User: An arginine on a helix of the energy transducer TonB, from an unclassified Massilia, meets several side chains of this nanobody.

Target: MSRFEGFNRAGMLGLAALLAAGCAQMPEAPKAPDVRTKAVADFNTCAKPVYPQEARRFEQTGTVMLSFLIGTDGKVADSKILKSSGFRSLDQAAVVGISKCQFKPATLNGVPEQAWMQMQYVWTLQ

Starting binder: EVKLVESGGGLVQPGGSLRLSCAASGSISSFFVMGWYRQTPGKQRDLVADINIFGSTEYGDSVKGRFTISRDNTKNTVYLQMNSLKPEDTAVYYCYGFLDVDDYYWGQGTQVTVSS

In silico complex, binder last:
Amino acid sequence: MSRFEGFNRAGMLGLAALLAAGCAQMPEAPKAPDVRTKAVADFNTCAKPVYPQEARRFEQTGTVMLSFLIGTDGKVADSKILKSSGFRSLDQAAVVGISKCQFKPATLNGVPEQAWMQMQYVWTLQ
Amino acid sequence: EVKLVESGGGLVQPGGSLRLSCAASGSISSFFVMGWYRQTPGKQRDLVADINIFGSTEYGDSVKGRFTISRDNTKNTVYLQMNSLKPEDTAVYYCYGFLDVDDYYWGQGTQVTVSS
Repeated sequence: MSRFEGFNRAGMLGLAALLAAGCAQMPEAPKAPDVRTKAVADFNTCAKPVYPQEARRFEQTGTVMLSFLIGTDGKVADSKILKSSGFRSLDQAAVVGISKCQFKPATLNGVPEQAWMQMQYVWTLQ
Repeated sequence: EVKLVESGGGLVQPGGSLRLSCAASGSISSFFVMGWYRQTPGKQRDLVADINIFGSTEYGDSVKGRFTISRDNTKNTVYLQMNSLKPEDTAVYYCYGFLDVDDYYWGQGTQVTVSS
């Protein structure tokens, strides 16, 4: 059956706020690096993409690479097909289906920001 | 019943321009994708251009740089500005609307003829 595969590369770890511990003229602690989180789909908010009738009938399958612009409200604001599955019906079905999902938006230091995210969708027959 | 109503086809000289329009009749949600395909005798339909509800566009290779697609989501209408027309652009142009999976609409087709 079809499945979702997302590219989640959370850059782990910027560390470390150093606590000042001494009385006298300590050097200023290094600033912590920015912490970024990526947008993540909440697949509980949407159905899986529907297999187009003719694509199923002709046993069309494949993997589509997608990119979605996720707004600070967690909704899809734009989409692009980065690499076609080979069949436009499958590509469109993946895009329209995933565009219905709510996303957790990307953040910079905990503040939501608009950002592109990439994912693939694999069309398989059952 | 929803229908796609096309206008703007016709005969034009090489190097000329035409603007195609296609509007959905009836009460319907905005199409997720609207666009144009074209067909010449003996060949399969080819994508000319489409545009999604967010404004992202895709063009067939032979029309890039010469054709511009746009849409008005509030009117459920798509437009195709065709510039620098060539005899090879002669075809029947079909409006296309994709609402959701298995829920798509085609116009009746309009002839575009580029001939001196």

What surrounds it?

Reply: TonB's Arg88 lies near a helical face bearing Gln92, Val95 and Val96, with a strand and a proline-containing loop completing the site. Numbering is sequential, not by antibody convention. Nothing here has been made or tested; structures and binding effects are predictions.

User: The binder's CDR3 Asp102 rests against TonB's Pro52 and Gln53, hydrogen-bonding to the latter's backbone. D102E: keep or toss?

Reply: Toss; predicted binding worsens sharply. No reliable pose emerges. The extra methylene may push the carboxylate past its backbone partner.

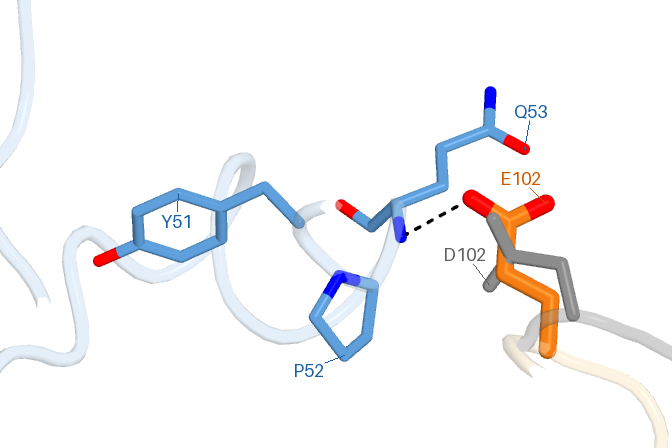
D102E near Tyr51, Pro52 and Gln53, with the old side chain gray, the new orange and target residues blue. These views use one predicted model apiece and draw its polar contacts as dashes; only those that persist from model to model count as bonds in the text.

User: Val33 in CDR1 grazes TonB's Gln92, while Phe98 in CDR3 lies against Gln92 and Val96. Would V33L/F98V hold the target more firmly?

Reply: No, much less firmly, by prediction. Leu33 meets Gln92 and the binder's Val101 gains target Val96, but Val98 makes no stable contact. Losing the ring may be costly, though the swaps aren't separated.

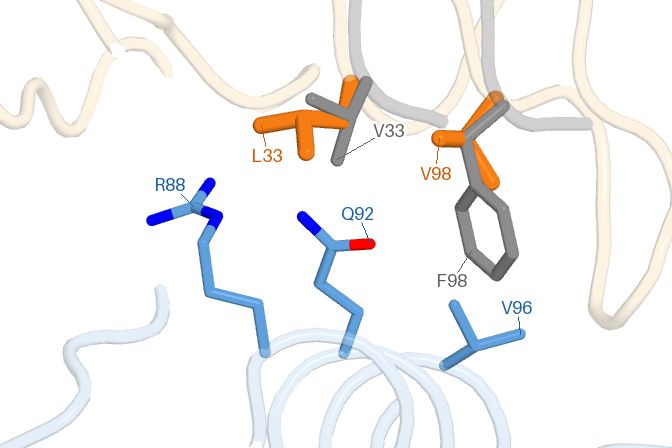
V33L/F98V with target Arg88, Gln92 and Val96.

User: Tyr104 in CDR3 has no lasting target contact. Does Y104S bind more tightly than the parent sequence?

Reply: Yes, it is predicted to. Serine also stays clear of TonB, so contacts don't explain the gain. Y104S joins the parent sequence.

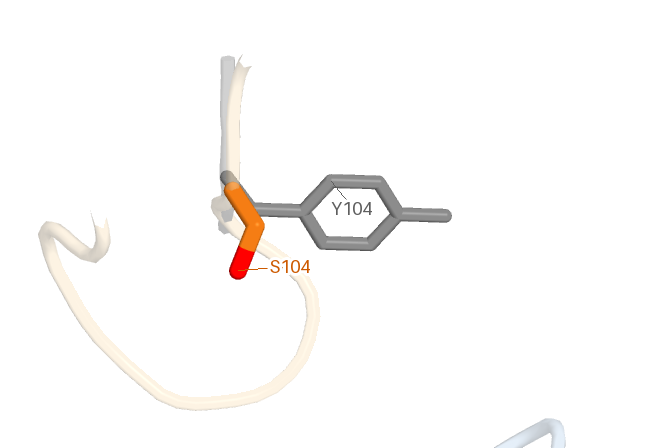
Y104S, with no target residue close enough to draw.

User: In CDR2, Ser56 now only brushes TonB's Asp78, Ser79 and Lys80, and Glu58 forms a salt bridge with Arg88. State whether S56G/E58D is favourable or unfavourable.

Reply: Favourable for computed binding, and both swaps carry forward. Gly56 skims Asp78, and Asp58 has no persistent contact. That salt bridge appears dispensable; glycine might ease the loop's turn, but neither swap can be credited alone.

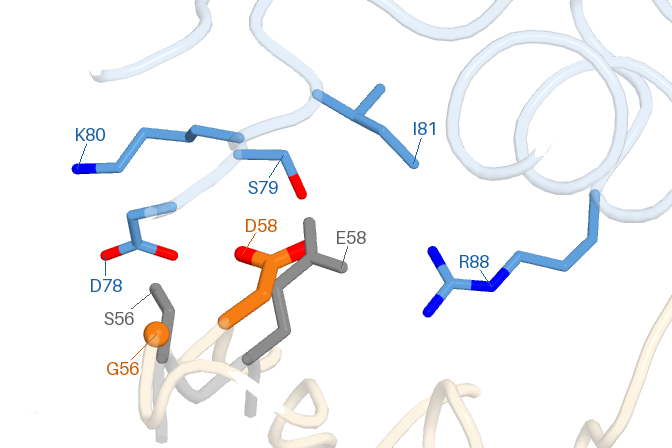
S56G/E58D with target Asp78, Ser79, Lys80, Ile81 and Arg88.

User: Does G56P, replacing that glycine lightly touching Asp78, weaken or strengthen the association?

Reply: It greatly weakens the modelled association. Pro56 presses on Asp78, binder Phe54 reaches Ser99, and Asp58 pairs with Arg88. However, binder Asn52 loses its hydrogen bonds to Asp78 and the Ser79 backbone, and framework Tyr37 loses its bond to Arg88. Proline's rigidity probably distorts CDR2.

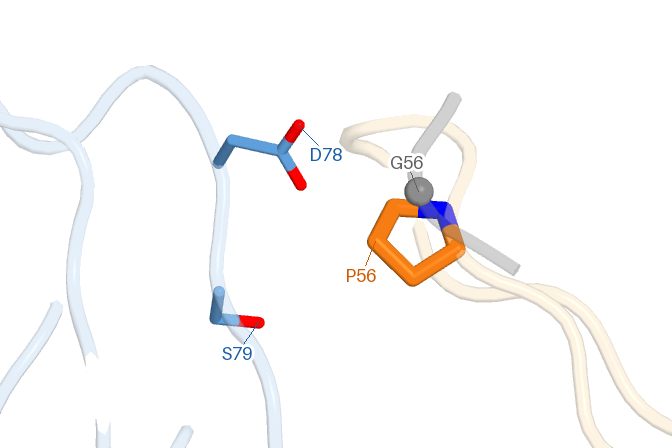
G56P beside target Asp78 and Ser79.

User: Phe31 in CDR1 makes no consistent contact with TonB. F31M: keep or toss?

Reply: Keep; predicted binding improves, so Met31 enters the parent sequence. It finds no regular partner either, leaving the gain unexplained.

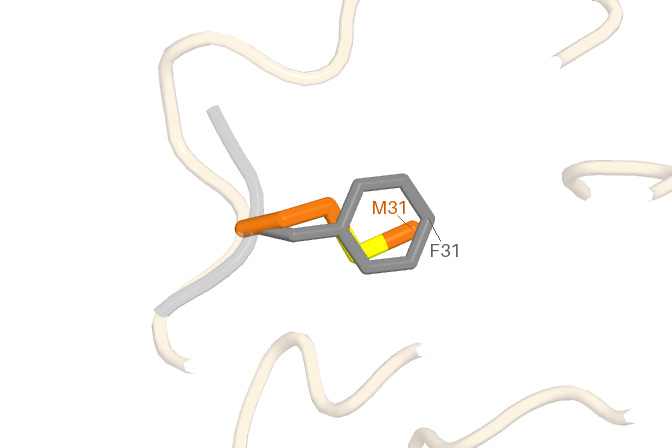
F31M, with no target residue near enough to show.

User: Asn52 in CDR2 hydrogen-bonds to TonB's Asp78 and Ser79 backbone. Would N52D give a firmer hold?

Reply: No, a far looser one is expected, with no trustworthy pose. Aspartate lacks the amide's hydrogen-bond donor and probably repels Asp78.

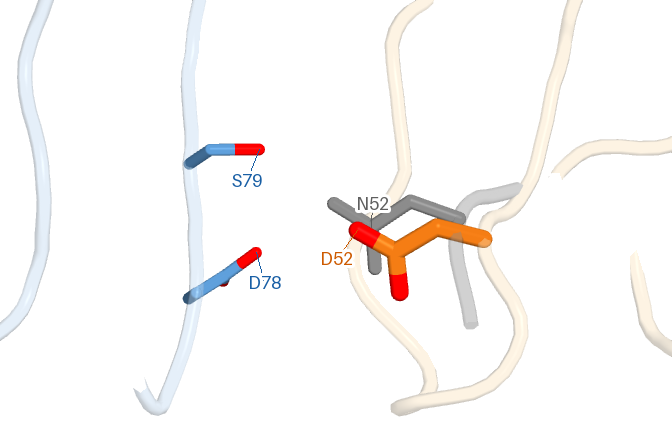
N52D laid onto the parent's pose, beside target Asp78 and Ser79.

User: Tyr96 in CDR3 both lies against and hydrogen-bonds to TonB's Gln92. Does the Y96W variant bind more tightly?

Reply: No; predicted binding is much weaker, and its placement is uncertain. Tryptophan removes the hydroxyl and changes the ring's shape, probably spoiling the fit to Gln92.

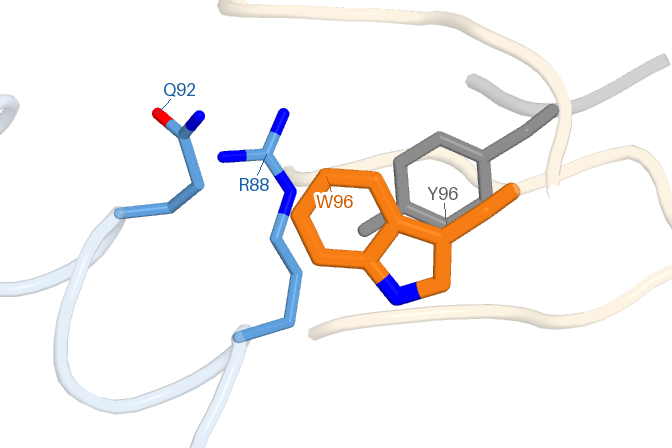
Y96W with target Arg88 and Gln92.

User: Phe32 in CDR1 covers TonB's Val95, Val96 and Ser99. Is F32M favourable or unfavourable?

Reply: Unfavourable, in the prediction. Met32 retains only Val96. A slender chain seems unable to cover as much helix as a flat ring.

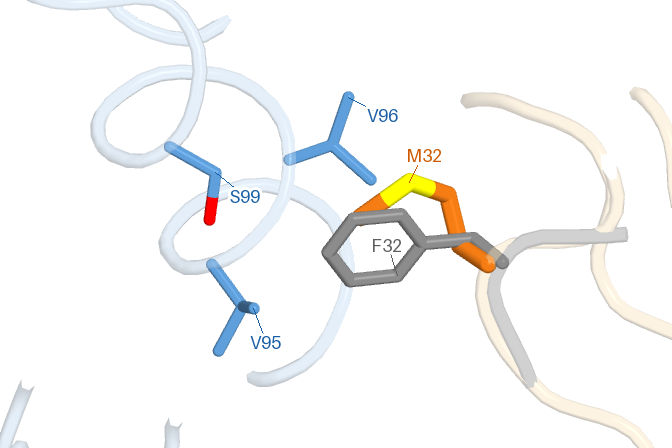
F32M with target Val95, Val96 and Ser99.

User: F32L/Y96R replaces that same ring on the helix, plus the tyrosine bonded to Gln92. Does it weaken or strengthen the association?

Reply: It severely weakens predicted binding, leaving no dependable pose. Leucine may cover too little, and arginine brings positive charge near TonB's Arg88; either could be responsible.

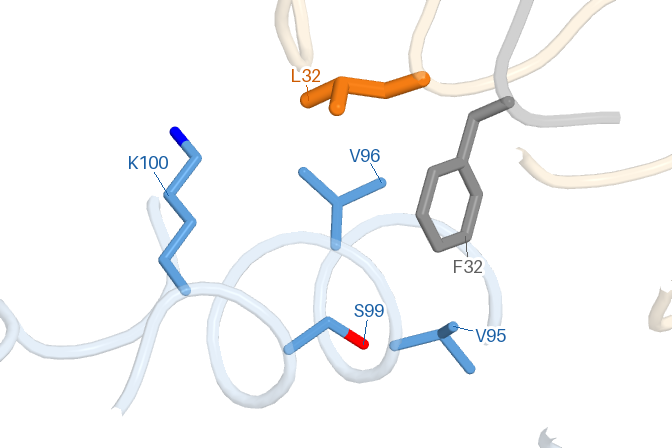
The F32L swap with target Val95, Val96, Ser99 and Lys100.

User: Val101 in CDR3 nestles among TonB's Val50, Pro52 and Ala93. V101M: keep or toss?

Reply: Toss; computed binding falls steeply, and no convincing pose remains. Methionine is also hydrophobic, but probably too long for this niche.

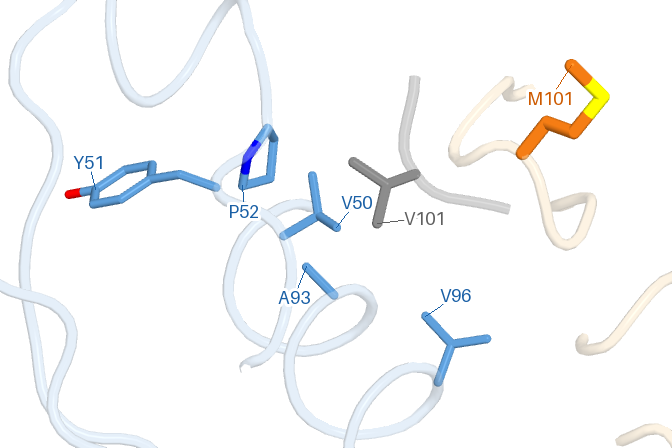
V101M overlaid on the parent's pose, with target Val50, Tyr51, Pro52, Ala93 and Val96.

User: Tyr96 and Phe98 share TonB's Gln92, and Phe98 also touches Val96. Would Y96W/F98D hold on more firmly?

Reply: No, far less firmly in the model, without a settled pose. Y96W is already damaging alone, so aspartate's share is unclear, though a charge should suit Val96 poorly.

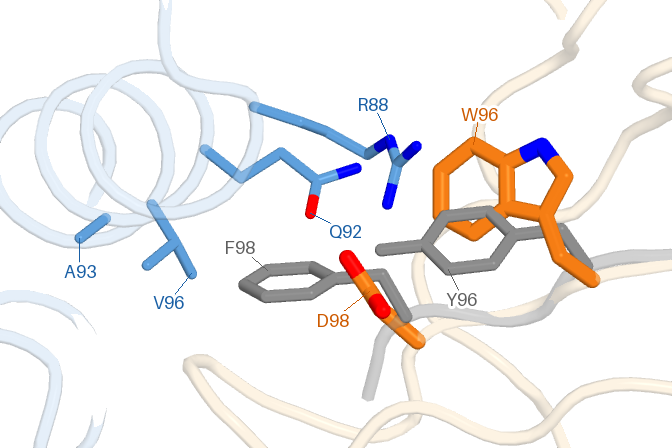
Y96W/F98D placed on the parent's pose, with target Arg88, Gln92, Ala93 and Val96.

User: F98R/V101L changes the ring on Gln92 and Val96 and the valine against Val50, Pro52 and Ala93. Is binding tighter than in the parent sequence?

Reply: No; it is predicted to be far weaker, with the pose unresolved. Arginine puts charge by a hydrophobic patch, and leucine may crowd the niche. Their effects can't be separated.

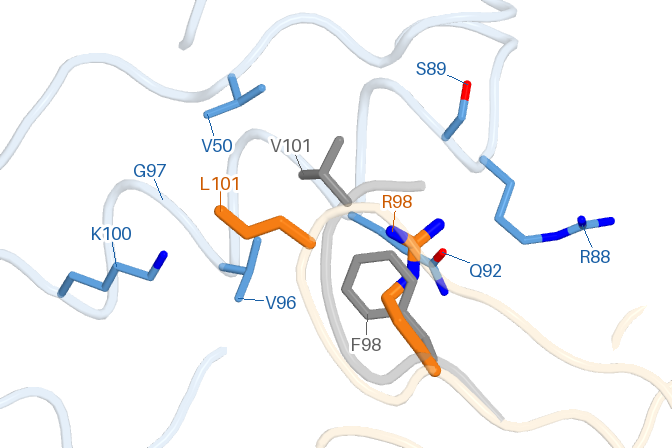
F98R/V101L superimposed on the parent's pose, with target Val50, Arg88, Ser89, Gln92, Val96, Gly97 and Lys100.

User: Y96V/F98Y replaces both rings touching Gln92. State whether it is favourable or unfavourable.

Reply: Strongly unfavourable for predicted binding, with no credible pose. Valine cannot supply Tyr96's hydrogen bond, and a hydroxyl at 98 evidently doesn't compensate, though its own effect is unknown.

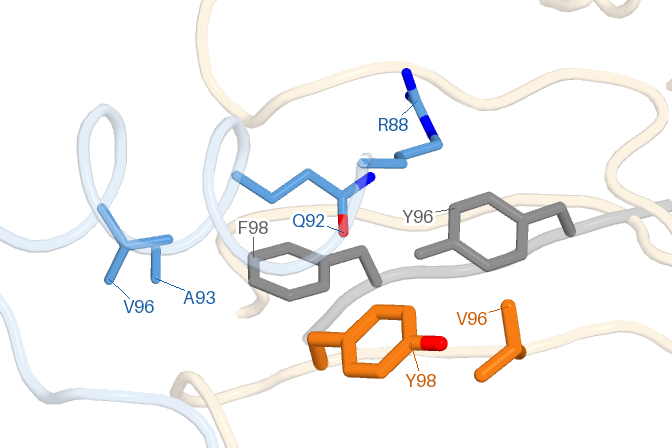
Y96V/F98Y with target Arg88, Gln92, Ala93 and Val96.

User: Does D102L, replacing the aspartate against Pro52 and bonded to Gln53's backbone, weaken or strengthen the association?

Reply: It weakens it greatly, by prediction, and the pose is again uncertain. Leucine's side chain cannot hydrogen-bond. Together with D102E, this suggests both short reach and polarity matter.

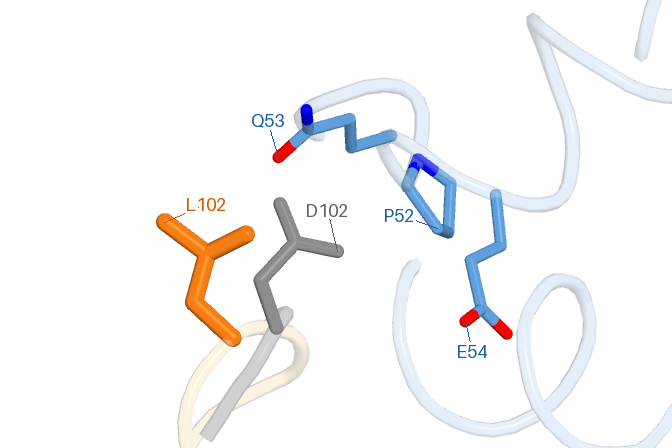
D102L set onto the parent's pose, with target Pro52, Gln53 and Glu54.

User: Which design comes out best?

Reply: The one carrying F31M/S56G/E58D/Y104S, with a confidently modelled interface and far better predicted binding than the start.

Final binder: EVKLVESGGGLVQPGGSLRLSCAASGSISSMFVMGWYRQTPGKQRDLVADINIFGGTDYGDSVKGRFTISRDNTKNTVYLQMNSLKPEDTAVYYCYGFLDVDDSYWGQGTQVTVSS

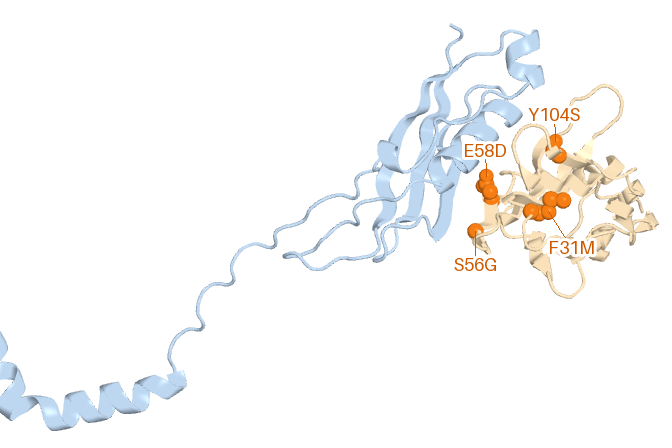
The whole final complex, with TonB pale blue, the binder pale orange and side chains differing from the start as orange spheres.

User: What does this target want from a binder?

Reply: The predictions favour aromatic rings along TonB's helix: the binder's Phe32 over Val95, Val96 and Ser99, Tyr96 bonded to Gln92, and probably Phe98, never swapped alone, against Gln92 and Val96. They also favour compact Val101 among Val50, Pro52 and Ala93, short, polar Asp102 at Gln53's backbone, and neutral Asn52 at Asp78 and Ser79.

The binder's Phe54 covers Val76, Ala77 and Asp78, while its Tyr37 and Trp106 lie against Arg88, though no variant changes these. A salt bridge to Arg88 from position 58 looks optional.

The predictions argue against lengthening 101 or 102, removing the contacting rings, placing an acid opposite Asp78, or putting proline at 56. The computed gains come at the margins, where the final side chains make little or no contact.